Student: The target is a PepSY domain-containing protein from Aliiroseovarius: MRSTTFCCVTFLTAAPAYAEGRKFECTSVEDGSVIKLWQDAEGRHGHLDTPILSKDAQVLHGLHDKNDDLAAETFLVVDDDTVLTFTIDFKKLTYDMNAKGVINDIDHGTCVELTG

The starting antibody Fv, numbered sequentially along each chain, is: VH: EVQLLESGGGLVQPGGSLRLSCAASGFTVRDNLMSWVRQAPGKGLEWVSSISRYEGNAYYADSVKGRFTISRDNSKNTLYLQMNSLRAEDTAVYYCARLYYPDPSGTVSEPVWGQGTTVTVSS VL: QAVLTQPASLSASPGASASLTCTLRSGYNVGNANVYWYQQKPGSPPQYLLRYYSDSDKQQGSGVPSRFSGSKDASANAGILLISGLQSEDEADYYCMINAFFIYVFGGGTKLTVL

The predicted pose of the binder on its target:
Amino acid sequence: MRSTTFCCVTFLTAAPAYAEGRKFECTSVEDGSVIKLWQDAEGRHGHLDTPILSKDAQVLHGLHDKNDDLAAETFLVVDDDTVLTFTIDFKKLTYDMNAKGVINDIDHGTCVELTG
Amino acid sequence: EVQLLESGGGLVQPGGSLRLSCAASGFTVRDNLMSWVRQAPGKGLEWVSSISRYEGNAYYADSVKGRFTISRDNSKNTLYLQMNSLRAEDTAVYYCARLYYPDPSGTVSEPVWGQGTTVTVSS
Amino acid sequence: QAVLTQPASLSASPGASASLTCTLRSGYNVGNANVYWYQQKPGSPPQYLLRYYSDSDKQQGSGVPSRFSGSKDASANAGILLISGLQSEDEADYYCMINAFFIYVFGGGTKLTVL
Repeated sequence: MRSTTFCCVTFLTAAPAYAEGRKFECTSVEDGSVIKLWQDAEGRHGHLDTPILSKDAQVLHGLHDKNDDLAAETFLVVDDDTVLTFTIDFKKLTYDMNAKGVINDIDHGTCVELTG
Repeated sequence: EVQLLESGGGLVQPGGSLRLSCAASGFTVRDNLMSWVRQAPGKGLEWVSSISRYEGNAYYADSVKGRFTISRDNSKNTLYLQMNSLRAEDTAVYYCARLYYPDPSGTVSEPVWGQGTTVTVSS
Repeated sequence: QAVLTQPASLSASPGASASLTCTLRSGYNVGNANVYWYQQKPGSPPQYLLRYYSDSDKQQGSGVPSRFSGSKDASANAGILLISGLQSEDEADYYCMINAFFIYVFGGGTKLTVL
């Protein structure tokens, strides 16, 4: 079995730190798994953490409501043979996840926004 | 009262097949992530398989992939584990479990385990 | 290499405390995990003790005495089960478990002996 080494697959230097934006902690209704997400202040780059996976994500253009408030965003992770989309609805504080590839499934859950 | 009752264990030769059943009462199997966990004699707990509630997708430990199939029958409210190509190392007590459930209020219910059914793979 | 490592055995005296560890494999992060603890006595299924994610996000099992508590040691990448005021009935096998998207992983278990 090939070892999965999340931090060792990257090259010599860590990516430059981005100014911190919003942070979220989500919980799966299926099994209670915790997923941590954050995005930079510009809302273009993000990160997704689980107990066994830590990956940079592309943040796709978010939906804004009539007051120009961010209403939803999608975190996109592409990992070799799997495409994962993770969409947070900021009004309902819920998420929808879709994975296709080696893993083919969906999941749903609730989120809280972390402060500070 | 939430209960799980396993059945179908027994003695089988290496290379043989066996199907385990887990009858559920007090909740609906289809609406829950359901799991099989086993324990070999004198050994620890090992997760074997789960079936998701939304798509009904099956997940397996590497030790059983390709040989075991988890399934459910909604009309009987029953979870199954079809075990093929059995090996001596599959000898264990097999538990059916609901390891996570947020009730409609959002309160997470405690894990529920069955009493187990014994599978012995021996010549 | 095991995902969760527990010491095989631990002994402690009645009235003392036992600290049972559950260490995650390198590359895993206990800070992101719900750590579940089970007690098992011979001939019985595992009995749920508690879950610990953080001091503000944890659950005590029904009927489980408050002398059972969970915590984490981030520097050791480990979940911790603390049993204080040990009683002879606490002699059992103890398993940790984590979950990650539809799969579960158990530690190898610790046999606690109360001498």

Tutor: Every structure and every effect on binding here comes from a computational prediction, not a measurement.

Student: After VH N57->R / VL Y104->R, does the binder attach better than before?

Tutor: No, it is predicted to attach far less well. In the starting design, VH N57 hydrogen-bonds to target D105 and the backbone of target N104, while VL Y104 only grazes target D31. The variant has no reliable modelled position on the target. Arginine may be too bulky at either site despite the nearby acids, but their effects cannot be separated. The start remains the running best.

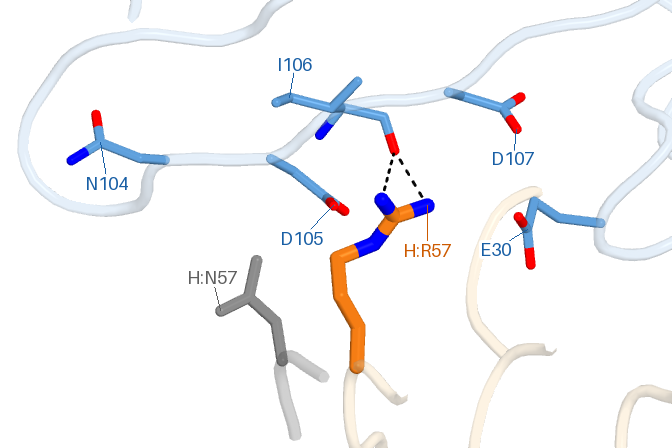
VH N57->R near target E30, N104, D105, I106 and D107, with the old side chain gray, the new one orange and target residues blue. Throughout, dashed lines are the polar contacts of just the one model drawn; the text goes by what most predictions agree on, which may be fewer bonds.

Student: What is the binding consequence of VH S52->E / VH Y100->A?

Tutor: Greatly reduced predicted binding, so both mutations are dropped. VH Y100 lies against target V29 through G32, and VH S52 sits at the edge of target E30 and D105. The new complex is too uncertain to read. Plausibly, alanine removes a broad packing surface, while glutamate brings negative charge to an already acidic patch.

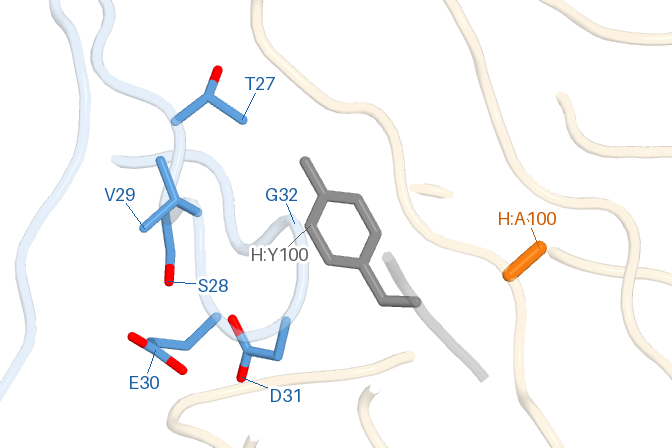
VH Y100->A beside target T27 through G32.

Student: Is the binder improved by VL Y53->D?

Tutor: It appears not; modelled binding worsens sharply, and the tyrosine stays. It hydrogen-bonds to target E25 and K36 and rests against target E25 and V34. No dependable arrangement emerges with aspartate, but this lone mutation shows that the position matters. The short acid probably forfeits the ring's packing and repels target E25.

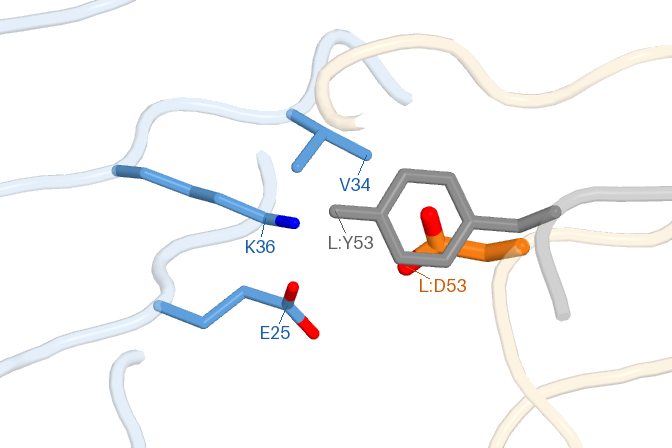
VL Y53->D with target E25, V34 and K36.

Student: Does VH Y54->N / VL I103->Y make it attach better?

Tutor: No, it is expected to attach less well than the start. VH Y54 covers target V29, E30, I106 and H108, whereas asparagine merely brushes E30. VH N57 also loses its contacts, although VH R53 gains a salt bridge to target E30. Neither residue at VL 103 touches the target steadily. The missing ring is a likely cause, though an indirect effect of the VL mutation is possible.

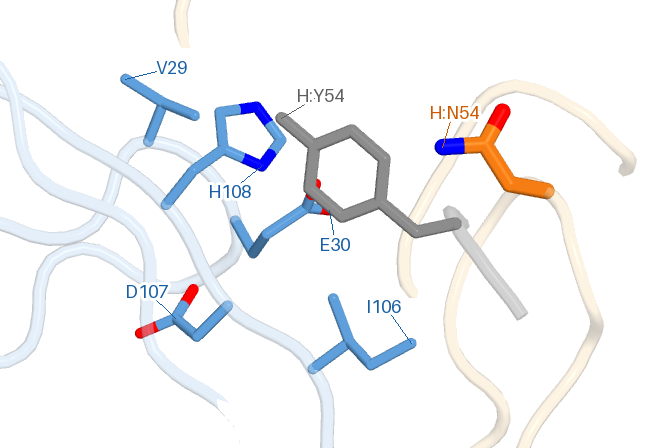
VH Y54->N among target V29, E30, I106, D107 and H108.

Student: Summarise what VH Y100->H / VL A33->W does to binding.

Tutor: Much weaker computed binding, with no trustworthy placement of the antibody. Histidine offers a smaller, more polar ring to the target loop around E30. VL A33 sits against target P51, where tryptophan may not fit. Either could be responsible, and neither is kept.

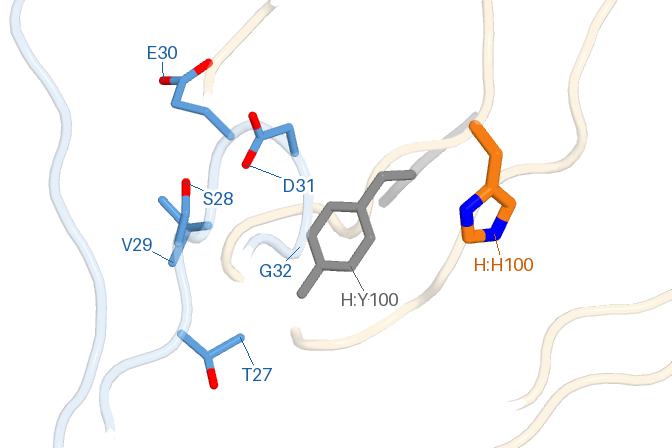
VH Y100->H alongside target T27 through G32.

Student: Is VH R53->Y / VL N29->Q an improvement?

Tutor: It appears not; predicted binding hardly changes, so the start stays. Tyrosine at VH 53 still leans on target E30 but loses the backbone hydrogen bond to it. VL 29 keeps its bond to target P51, which joins backbone to backbone and so may tolerate a different side chain. VH N57 again lets go of target N104 and D105, suggesting those contacts are dispensable.

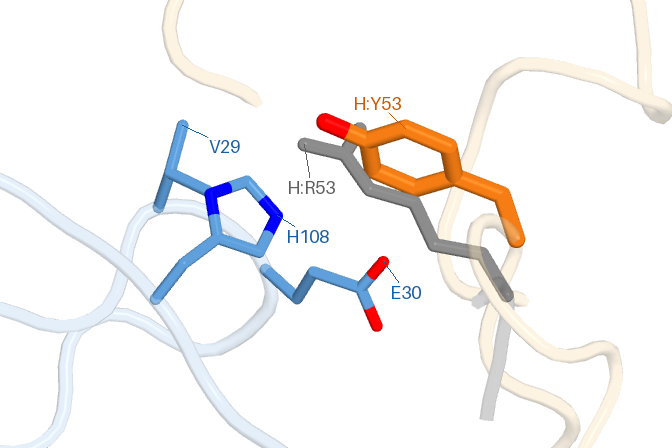
VH R53->Y near target V29, E30 and H108.

Student: With VH Y59->W / VL Y36->D, does it attach better?

Tutor: No, far less well in the prediction, and the variant is set aside. VH Y59 hydrogen-bonds to target D105, while VL Y36 has no consistent target contact. The new contacts cannot be established. Tryptophan lacks tyrosine's hydroxyl, and aspartate might disturb the antibody's own packing, but both explanations are conjecture.

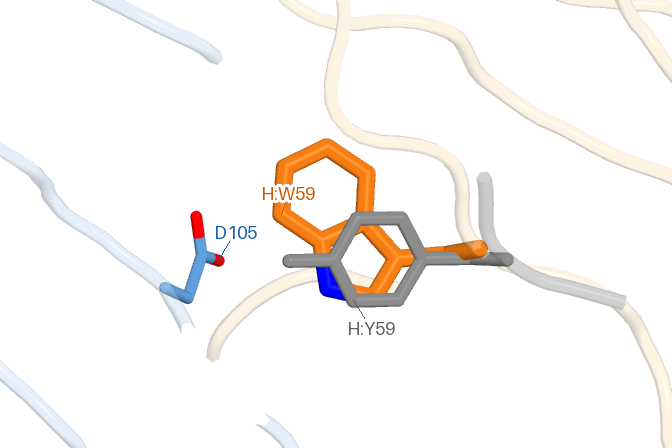
VH Y59->W beside target D105.

Student: How does VH N57->I / VH Y100->F affect binding?

Tutor: Predicted binding is essentially unaltered, and the start remains the running best. Phenylalanine covers target V29 through G32 as tyrosine does, so the hydroxyl seems unnecessary in this setting. Isoleucine trades hydrogen bonds to target N104 and D105 for nonpolar contact with target I106. Target E30 gains a salt bridge with VH R53 but also sits near the like charge of VH E55, so gains and losses may cancel.

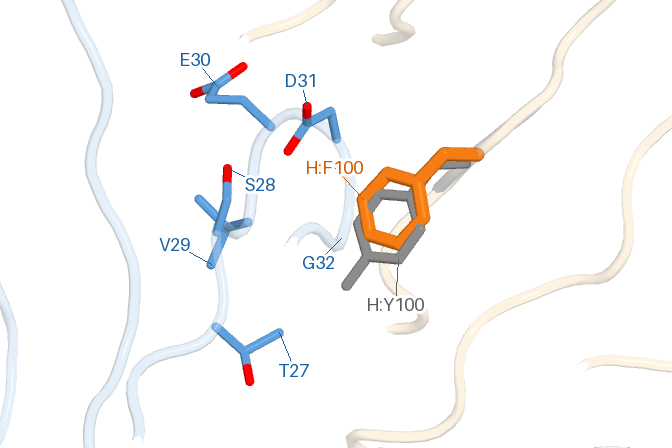
VH Y100->F with target T27 through G32.

Student: Does VH Y54->I / VH Y100->P improve the binder?

Tutor: It appears not; computed binding falls far below the start, and no convincing complex forms. Both mutations remove aromatic rings that lie against target V29 and E30, and proline may also reshape CDR-H3. How much each contributes is unknown.

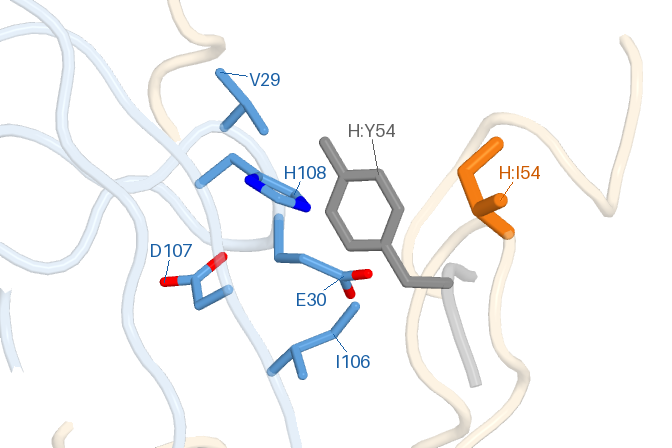
VH Y54->I, laid onto the earlier design's pose, near target V29, E30, I106, D107 and H108.

Student: Does the binder attach better after VH P102->R?

Tutor: Yes, it is predicted to attach better, and this becomes the running best. Proline touches only target V29. Arginine keeps that contact and adds a hydrogen bond to target T110, probably because its long side chain carries hydrogen-bond donors within reach. VL A100 and VL F102 also gain packing against target P51 and D31 respectively, while VL hydrogen bonds to target S33 are lost.

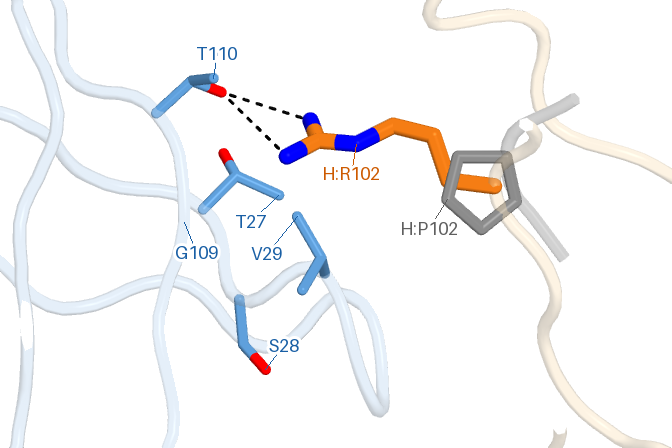
VH P102->R near target T27, S28, V29, G109 and T110.

Student: From there, what is the consequence of VH R102->Y?

Tutor: Reduced binding in the model, so arginine stays. Tyrosine still meets target V29 but makes no bond to target T110. Since proline, tyrosine and arginine all touch that valine, arginine's advantage probably lies in the hydrogen bond, perhaps helped by its positive charge on an acidic surface.

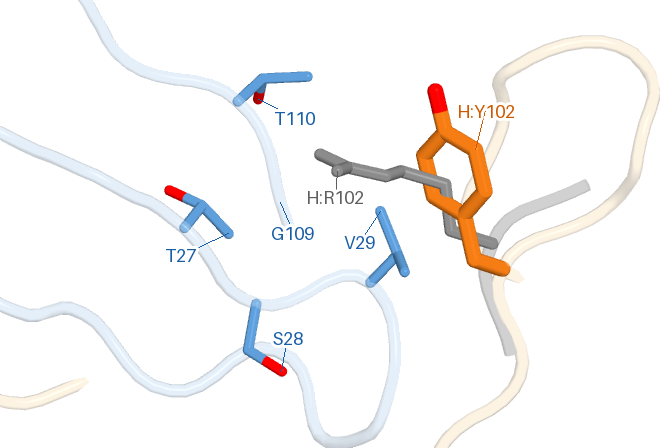
VH R102->Y near target T27, S28, V29, G109 and T110.

Student: Is the running best improved by VH R53->N / VL N34->L?

Tutor: It appears not; predicted binding worsens, and neither mutation carries forward. Asparagine at VH 53 preserves the contacts with target E30 but lacks the bond that arginine makes to the target V29 backbone in the running best. VL N34 hydrogen-bonds to the backbone of target G32, which leucine only skims. Either lost bond could explain the decline.

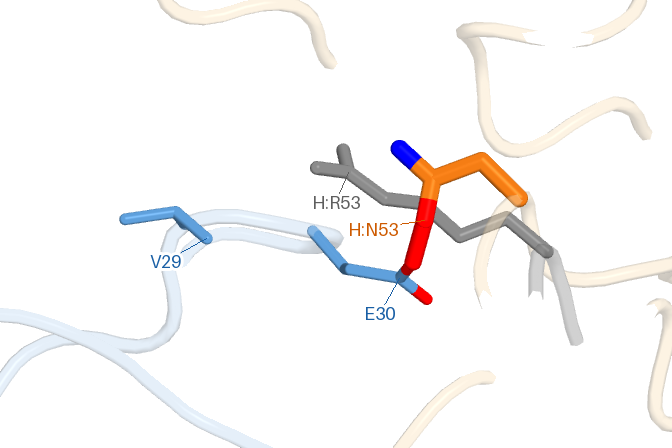
VH R53->N beside target V29 and E30.

Student: Does VH L33->I / VL N32->D give better attachment?

Tutor: No, modelled attachment is weaker, so the running best stands. VH 33 shifts its packing from target D31 to E30. Aspartate at VL 32 forms a salt bridge with target K36, but loses asparagine's bond to the target T50 backbone and sits near the negative target D49. The backbone bond between VL N29 and target P51 also goes. Those costs may outweigh the salt bridge, though the VH mutation could contribute.

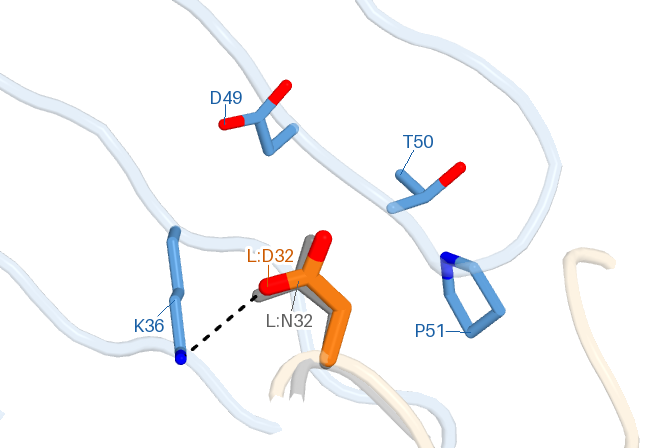
VL N32->D among target K36, D49, T50 and P51.

Student: Summarise the effect of VH E55->W / VH Y100->F.

Tutor: Greatly reduced predicted binding, and both are discarded. VH E55 rests against target I106, which tryptophan hardly touches. Phenylalanine retains the contacts with target E30, D31 and G32, while VH R102 slips off target V29. These modest shifts do not explain so large a drop. VH Y100->F is tolerated in the earlier pairing, which casts suspicion on tryptophan, but the background differs.

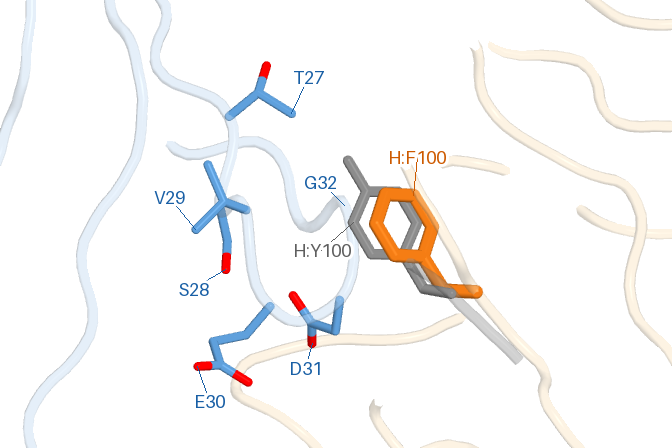
VH Y100->F beside target T27 through G32.

Student: Is the binder improved by VH R30->S / VL F102->K?

Tutor: It appears so; predicted binding strengthens, and both mutations join the running best. VL F102 lies against target E30, D31, D105 and D107, a nonpolar ring among acids. Lysine keeps the backbone bond to target D31, forms salt bridges with target E30, D105 and D107, and hydrogen-bonds to the target I106 backbone. VH S52 gains a bond to target E30, while VH N57 loses its contacts. Charge pairing is the likely benefit, since neither residue at VH 30 steadily touches the target, but no variant isolates it.

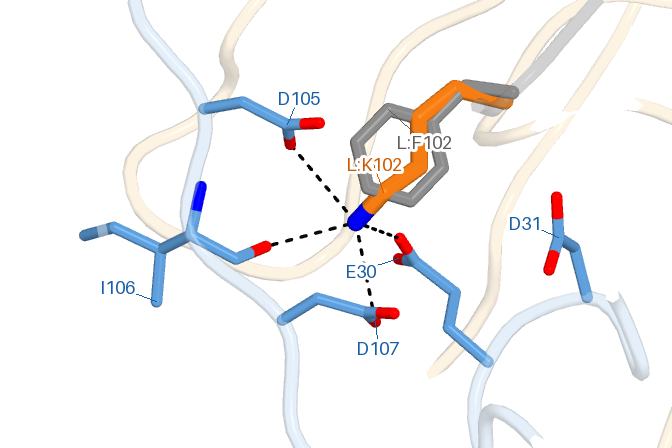
VL F102->K among target E30, D31, D105, I106 and D107.

Student: Which design is best overall?

Tutor: The one carrying VH R30->S / VH P102->R / VL F102->K. Its interface is modelled with confidence, and it is predicted to bind far better than the start: VH: EVQLLESGGGLVQPGGSLRLSCAASGFTVSDNLMSWVRQAPGKGLEWVSSISRYEGNAYYADSVKGRFTISRDNSKNTLYLQMNSLRAEDTAVYYCARLYYRDPSGTVSEPVWGQGTTVTVSS VL: QAVLTQPASLSASPGASASLTCTLRSGYNVGNANVYWYQQKPGSPPQYLLRYYSDSDKQQGSGVPSRFSGSKDASANAGILLISGLQSEDEADYYCMINAFKIYVFGGGTKLTVL

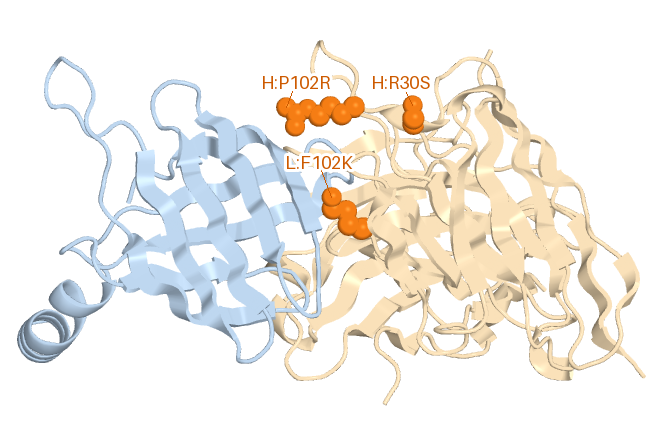
The whole final complex, with the target pale blue, the binder pale orange and side chains that differ from the start as orange spheres.

Student: What does this target want from a binder?

Tutor: The predictions favor well-placed positive side chains: lysine at VL 102 among target E30, D105 and D107, and arginine at VH 102 reaching target T110. They favor aromatic rings at VH 100 over target E30 through G32, at VH 54 against target E30, I106 and H108, and at VL 53, where tyrosine also bonds to target E25. Neutral hydrogen-bonding amides at VL 32 and VL 34 appear to suit the target's exposed backbone.

They argue against adding acids beside target acids or removing those rings. Bulky replacements at VL 33, VH 55 and VH 59 are also suspect, although each appears only alongside another mutation. Positive charge alone is not enough, as the paired arginines at VH 57 and VL 104 suggest: it seems to help where the side chain has both room and a partner.